Side-chain preferences of a minibinder against a Cytophagales diamine N-acetyltransferase

The starting design is a helical, 73-residue minibinder that lays its first helix across a diamine N-acetyltransferase from Cytophagales. Every structure and every effect on binding described here is a computational prediction, not a measurement.

Target sequence: MSLLLHGTDIALRPATRQDRHPIFEWLAHSDLTPLMLGPPTFPENPAPTWVEFVHDYAASYFDDTAPLQGRCFVIERNGEAIGQINYNAIDPERRATELDIWLAHSRHAGKGYGPDAIQTLCTYLAETFGCRDVYLAPSRRNAGAVRAYAKAGFAETPEAPPWFVPDYPDTVVMVKRLLP

Starting design: DEEFRQSQKNRAVVKIFRRLRFSNKNGIVDEEFLEEAEEFLDEAKSGKLKISDEFYEELKKLYEKQKAKYEAL

Modelled complex:
């Protein structure tokens, strides 16, 4: 039985295997892809291929077989899939993870759906797994993402767990503390 | 703990794969990438790293192209 996670204006539905291709297409072949790769980094950070994606997002992200190793959710609004959000493997000692989020199309951006989805997932991580910290590292040149994450309660940090490796040379590492 | 470490290793190999693809496309050579890629290829061959045959063959192709460019310097 699928369990919806309810936000304010969106819901998170656990992703299934039928969602793998749409989620990949939103990442690699949407009007948001150049922005997510970090403007203006179009030659430095090529769009992911399907082979890279399926290796990065193992089959267990799309079922309930390994919840501590990461899970994808579809962001839904009024029954429409508008994007995806995931957490990755949860560090058992630090009780920390990272998240990734992308919308299906730019028409969904700027409406508070990203921050709504982030808060919803973070509440789930804290309540279900006792997760204390969530990390992400947007490109510093993506000022819109940095501002959106700040609104969602992320703050810049000079320190990250040893396993956290940013995707870009110009990243800002940000953390959201979920538990006092 | 072992599952967490394996997950982190799998994410690391994807990052090396993507860096090699970027470097090959742009004619850049980085000796550090070559060493890391070689280590992952060895681990995959020995079974210490679980990746698909398709991913392994693609990683190997990217590595060999970079290595050939490095040796030509």
């Amino acid at each position: 039985m699928s369990l919806l996670l309810h936000g304010t204006d969106i819901a998170l539905r656990p992703a299934t295997r039928q969602d793998r291709h749409p989620i990949f297409e939103w990442l690699a072949h949407s009007d948001l892809t150049p922005l997510m790769l970090g403007p203006p980094t179009f030659p430095e950070n090529p769009a992911p291929t399907w082979v890279e994606f399926v290796h990065d997002y193992a089959a267990s992200y799309f079922d309930d077989t390994a919840p501590l190793q990461g899970r994808c959710f579809v962001i839904e609004r009024n029954g429409e899939a508008i994007g995806q959000i995931n957490y990755n493997a949860i560090d058992p000692e630090r009780r920390a993870t990272e998240l990734d989020i992308w919308l299906a199309h730019s028409r969904h951006a700027g409406k508070g759906y990203g921050p709504d989805a982030i808060q919803t997932l973070c509440t789930y991580l804290a309540e279900t797994f006792g997760c204390r910290d969530v990390y992400l590292a947007p490109s510093r040149r993506n000022a819109g993402a940095v501002r959106a994450y700040a609104k969602a309660g992320f703050a810049e940090t000079p320190e990250a767990p040893p396993w956290f490796v940013p995707d870009y040379p110009d990243t800002v590492v940000m953390v959201k503390r979920l538990l006092p | 703990d072992e599952e967490f470490r394996q997950s982190q290793k799998n994410r690391a190999v994807v990052k090396i794969f993507r860096r090699l693809r970027f470097s090959n496309k742009n004619g850049i050579v980085d000796e550090e990438f070559l060493e890391e890629a070689e280590e992952f290829l060895d681990e995959a061959k020995s079974g210490k790293l679980k990746i698909s045959d398709e991913f392994y063959e693609e990683l190997k192709k990217l590595y060999e192209k970079q290595k050939a460019k490095y040796e030509a310097l």

Near the start of that helix, binder Phe4 rests against target residues Ala89 to Pro92 and Trp163. The middle passes the target's Glu52, His55, Asp56 and Asp167, and farther along, binder Phe22 meets the target loop around Pro46. The binder's Ile51 and Phe55 also lean on target His55. Each trial makes one change to the parent, the best design so far, and is judged against it.

1. Binder Arg11, which forms salt bridges from the first helix to target Asp56 and Glu98, changes to Lys. This is predicted to strengthen binding greatly, and the variant becomes the parent. Lysine gives up Glu98 but keeps the bridge to Asp56, packs against it and hydrogen-bonds to its backbone. The shorter cation may fit this site better, outweighing the loss of a salt bridge between binder Arg18 and target Glu52.

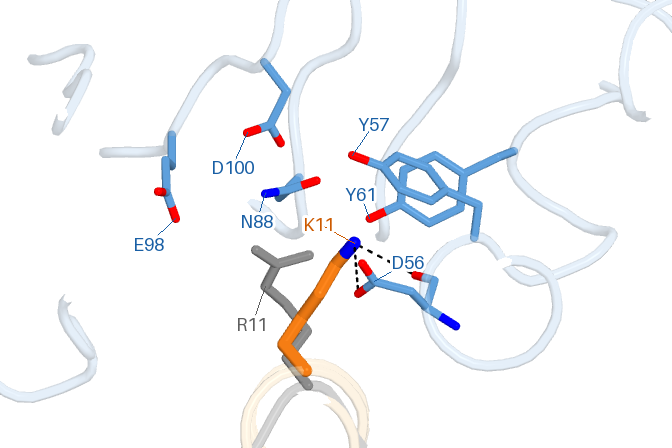
Arg11 to Lys, with the old side chain in gray, the new one in orange, and target residues including Asp56, Tyr61 and Glu98 in blue. Dashes in these pictures mark polar contacts in a single prediction; the text follows the consensus of the predictions, so the two can differ.

2. Glu54, in the binder's third helix, has no stable contact with the target and changes to Arg. Predicted binding is essentially unchanged, so the parent stays. The arginine only grazes target Val51, which suggests that it finds no partner for its charge.

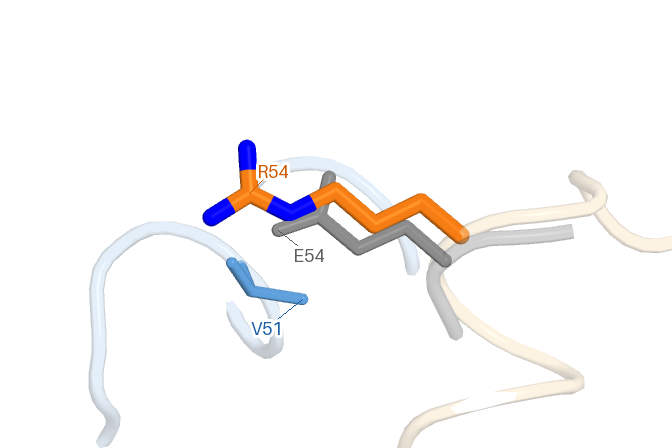
Glu54 to Arg, beside target Val51.

3. Changing binder Lys11 to Leu replaces the side chain that engages target Asp56 through charge, packing and a backbone hydrogen bond. Binding is predicted to weaken sharply, and Lys11 is retained. Leucine lies against target Asn88 and leaves Asp56 behind. Since both arginine and lysine pair with that carboxylate, the position probably needs a positive charge.

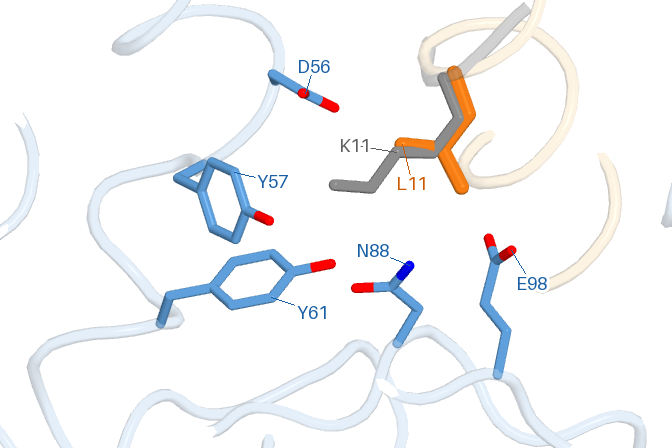
Lys11 to Leu, with target Asp56, Tyr61 and Asn88.

4. Ile51, in a binder loop that rests on target His55, changes to His. The change is predicted to be harmless but brings no clear gain and is not kept. Histidine only brushes His55, while contacts appear elsewhere, including a salt bridge from binder Arg18 to target Glu52. The original packing may be dispensable, or these gains may offset its loss.

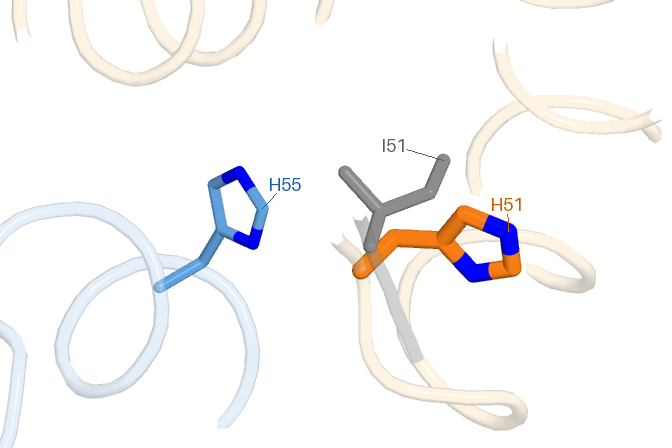
Ile51 to His, next to target His55.

5. Binder Gln8, lying against target Trp163 early in the first helix, changes to Tyr. The predicted effect is neutral, and the parent stands. Tyrosine touches the same tryptophan, so an aromatic ring apparently adds little to what glutamine provides.

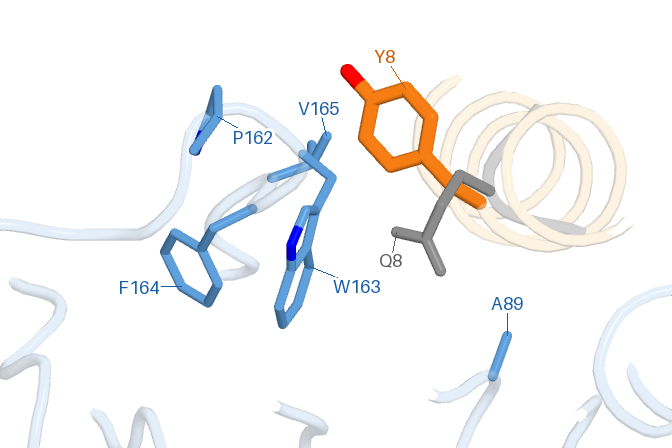
Gln8 to Tyr, with target Ala89, Trp163 and Val165.

6. Arg18, in the binder's first helix, changes to Phe. The arginine hydrogen-bonds to target Asn45 and the Pro46 backbone and lies against Glu52. The replacement is predicted to be very harmful and is discarded. Phenylalanine contacts Asn45 and Pro46 but cannot donate hydrogen bonds, which this target loop seems to require.

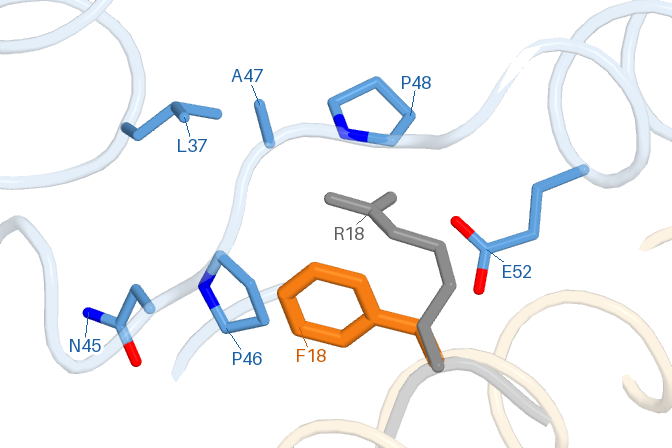
Arg18 to Phe, with target Asn45, Pro46 and Glu52.

7. Binder Phe17, whose ring sits against target Glu52, changes to Lys. Binding is predicted to strengthen substantially, and this design, carrying Lys11 and Lys17, becomes the parent. Lysine preserves the packing and adds a salt bridge to Glu52, plausibly a better match for a carboxylate than a nonpolar ring. Binder Arg18 also gains contact with target Pro46 and Pro48, and binder Glu54 with target Val51.

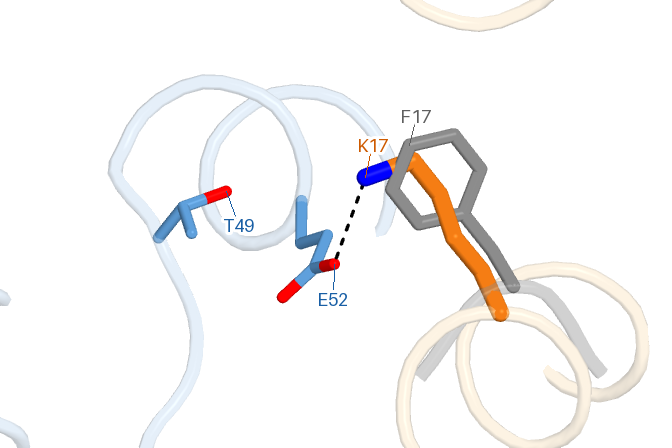
Phe17 to Lys, with target Thr49 and Glu52.

8. Midway along the first helix, binder Val14 nestles against target His55 and Asp56, and it changes to Tyr. This is predicted to weaken binding severely, so valine stays. Tyrosine reaches target Glu52 as well, but binder Lys11 loses its packing and backbone hydrogen bond with Asp56, along with a hydrogen bond to target Tyr61. The large ring probably crowds the lysine, one helical turn away.

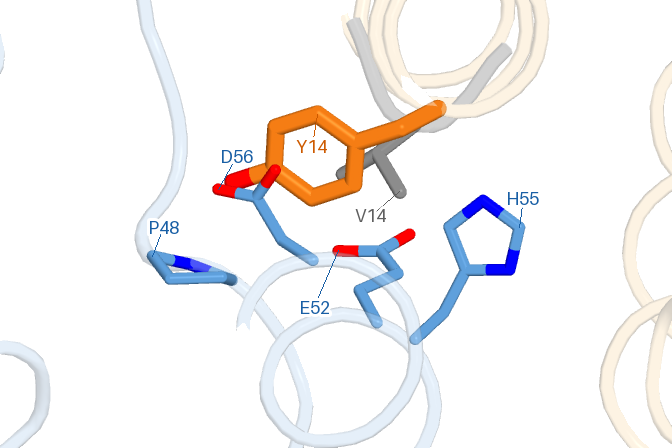
Val14 to Tyr, with target Glu52, His55 and Asp56.

9. Binder Phe22, which covers target Pro43, Glu44 and Pro46, changes to Met. The change is predicted to be harmful and is dropped. Methionine settles on target Asn45, Pro46 and Pro169, and binder Lys15 loses its salt bridge to target Asp167. Aromatic rings stack well on prolines, so a flexible chain may seat this end of the helix less securely.

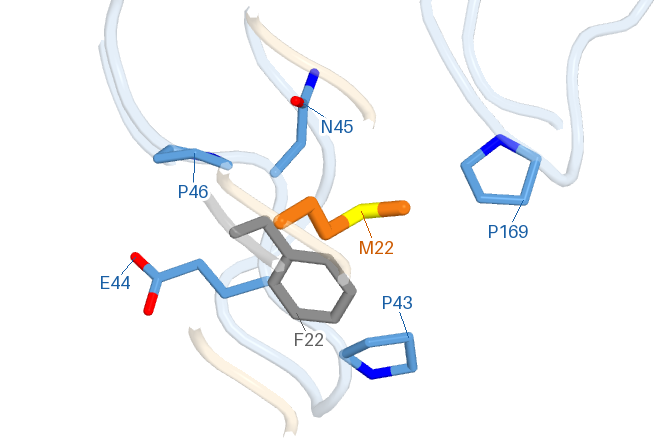
Phe22 to Met, with target Pro43, Pro46 and Pro169.

10. Binder Arg18 changes to Asn. In the current parent it hydrogen-bonds to target Asn45 and the Pro46 backbone while lying along Pro46, Pro48 and Glu52. Weaker binding is predicted, and the parent is kept. Asparagine holds on to Pro46, backbone bond included, but is probably too short to reach the other partners.

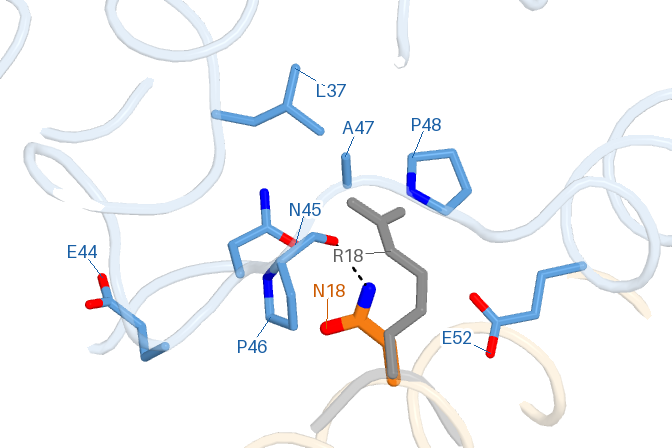
Arg18 to Asn, with target Asn45, Pro46, Pro48 and Glu52.

11. Arg19, in the binder's first helix, touches target Glu44 and hydrogen-bonds to the backbones of Glu44 and Asp167. Changing it to Gln is predicted to be harmless, though without benefit, and arginine remains. Glutamine makes only glancing contact with those residues, implying that the hydrogen bonds contribute little.

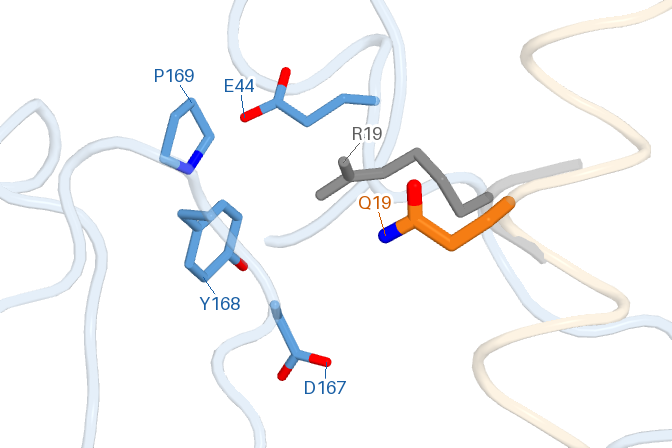
Arg19 to Gln, with target Glu44 and Asp167.

12. Binder Lys17, packed against target Glu52 and salt-bridged to it, changes to Asn. This is predicted to weaken binding and is not carried forward. Asparagine offers Glu52 only a hydrogen bond, and binder Glu58 now lies close to that like-charged residue. Lysine's advantage over both asparagine and phenylalanine therefore probably comes from its charge.

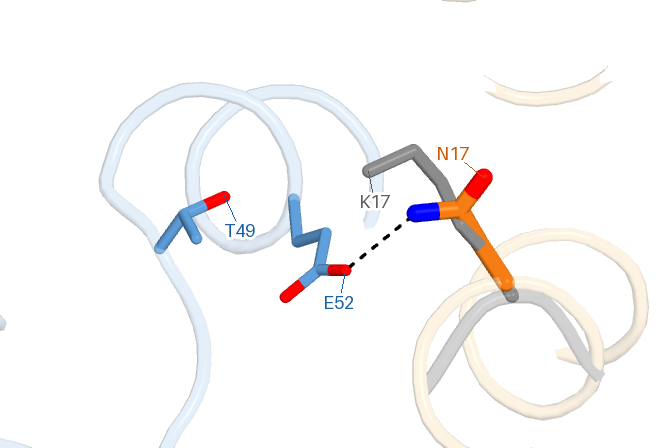
Lys17 to Asn, with target Thr49 and Glu52.

13. Binder Gln8, still resting on target Trp163, changes to Met. Predicted binding stays about level, leaving the parent in place. Methionine contacts target Ala89 as well as Trp163, yet, as with tyrosine, extra nonpolar surface seems to earn little here.

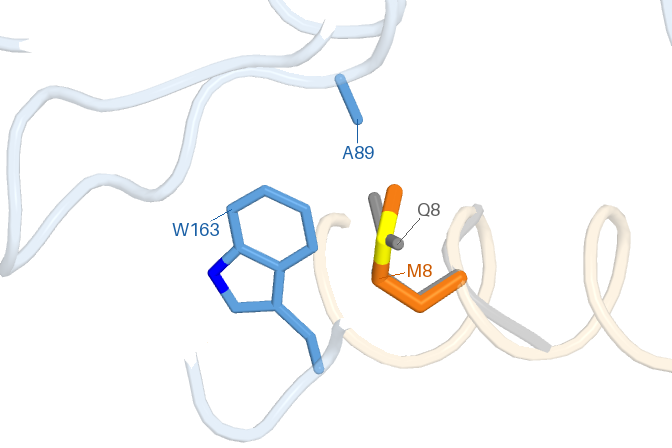
Gln8 to Met, with target Ala89 and Trp163.

14. Late in the first helix, binder Arg21 forms a salt bridge with target Glu52 and a hydrogen bond to the Ala47 backbone. Its change to Gln is predicted to be very harmful and is rejected. Glutamine loses both interactions and merely rests on target Pro46, while binder Arg18 gains a bridge to Glu52 and loses its bond to target Asn45. Arg21 may thus both anchor the helix and leave Arg18 free to engage the loop.

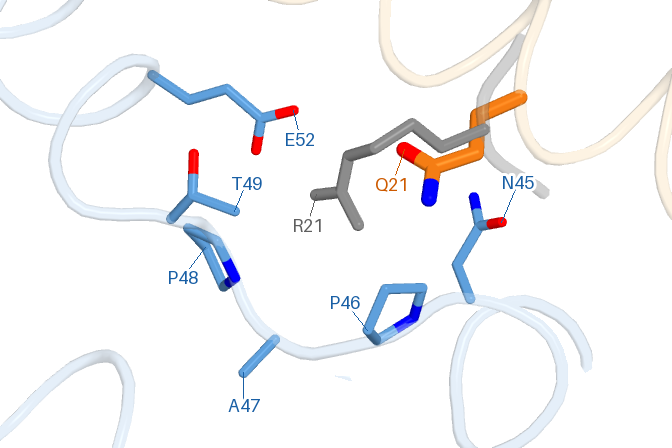
Arg21 to Gln, with target Pro46, Ala47 and Glu52.

15. Binder Arg19, the hydrogen-bond donor to the target backbone at Glu44 and Asp167, changes to Ile. Binding is predicted to weaken, so the parent stands. Isoleucine scarcely reaches Glu44, and binder Lys15 no longer packs against Asp167. Glutamine incurs similar losses without penalty, so the contacts do not explain the difference; a branched, nonpolar side chain may suit these polar surroundings poorly.

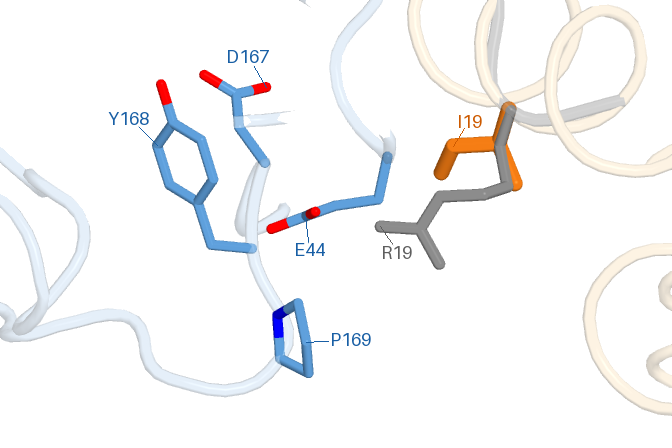
Arg19 to Ile, with target Glu44, Asp167 and Pro169.

16. Binder Arg18, which spans target Asn45, Pro46, Pro48 and Glu52, changes to His. The prediction is much weaker binding, and arginine is retained. Histidine keeps only the hydrogen bond to the Pro46 backbone. Together with phenylalanine and asparagine, this suggests that the site needs reach and hydrogen bonding together, and accommodates rigid rings especially badly.

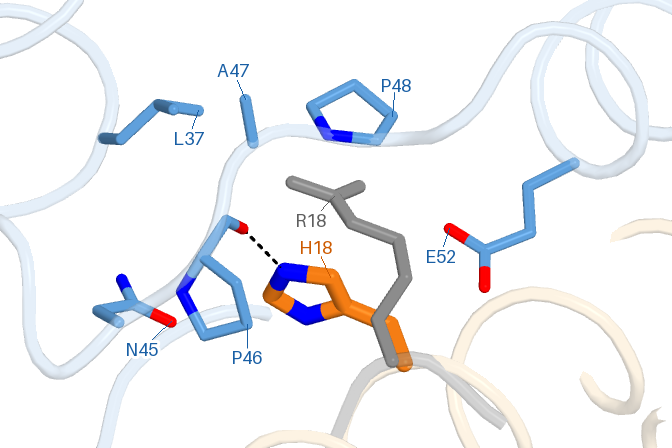
Arg18 to His, with target Asn45, Pro46 and Pro48.

17. Binder Arg19, reaching between target Glu44 and Asp167, changes to Lys. No appreciable effect on binding is predicted, and the change is not adopted. Lysine keeps the backbone hydrogen bond to Asp167 but releases Glu44. With lysine and glutamine tolerated and isoleucine not, polarity appears to matter more than any particular bond.

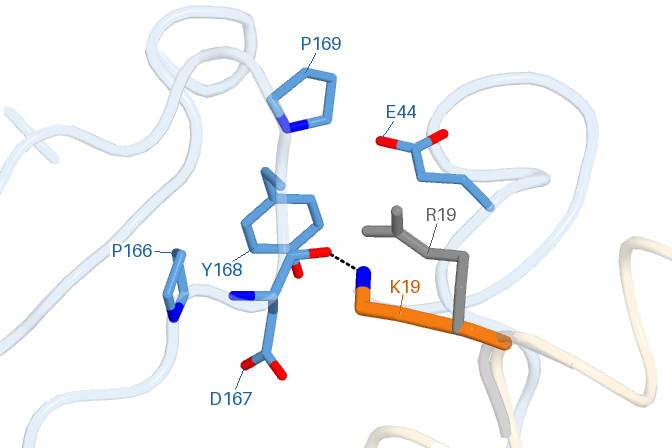
Arg19 to Lys, with target Glu44, Pro166 and Asp167.

18. Lys15, in the binder's first helix, changes to Glu. The lysine lies against target Val165 and Asp167, hydrogen-bonding to the backbone of the former and forming a salt bridge with the latter. The reversal of charge is predicted to be harmful, and Lys15 stays. Glutamate still touches Val165 but loses the polar bonds and places a negative charge near Asp167, where it is probably repelled.

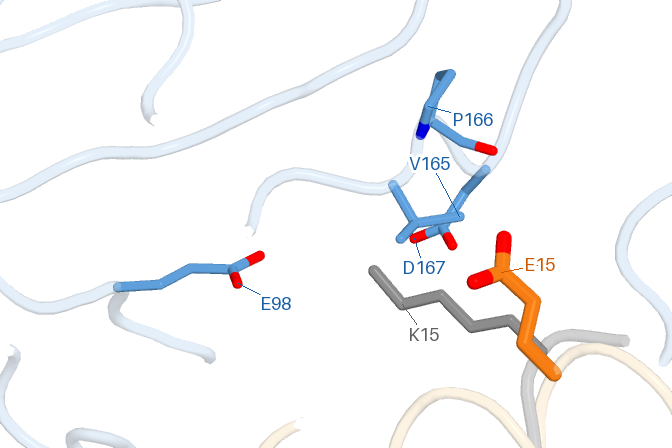
Lys15 to Glu, with target Val165 and Asp167.

The best design overall comes from trial 7 and combines Arg11 to Lys with Phe17 to Lys. It is predicted to bind far more strongly than the starting design, and its interface is modelled with confidence.

Final design: DEEFRQSQKNKAVVKIKRRLRFSNKNGIVDEEFLEEAEEFLDEAKSGKLKISDEFYEELKKLYEKQKAKYEAL

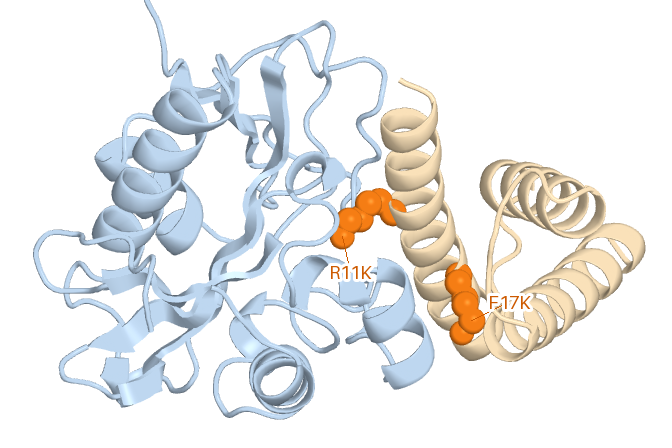
The final complex, with the target in pale blue, the binder in pale orange, and the side chains changed by Arg11 to Lys and Phe17 to Lys as orange spheres.

Against this target, the predictions favor a helix that presents well-placed positive charges to acidic side chains and backbone carbonyls. Binder Lys11 serves target Asp56, binder Lys15 serves target Asp167, and the binder's Lys17 and Arg21 share target Glu52. Shape matters too: lysine is preferred to arginine at position 11, while position 18 favors arginine's long, hydrogen-bonding side chain against the target's Asn45 and Pro46.

Around these charges, the predictions favor a compact valine at binder position 14 and an aromatic ring at 22. Positions 8, 51 and 54 tolerate the changes tried, position 19 tolerates polar ones, and the binder's Phe4 and Phe55 contact the target but remain untested. The changes to avoid are added bulk at 14, a ring or short side chain at 18, a branched nonpolar residue at 19, and removal or reversal of the charges facing the target's Glu52, Asp56 and Asp167.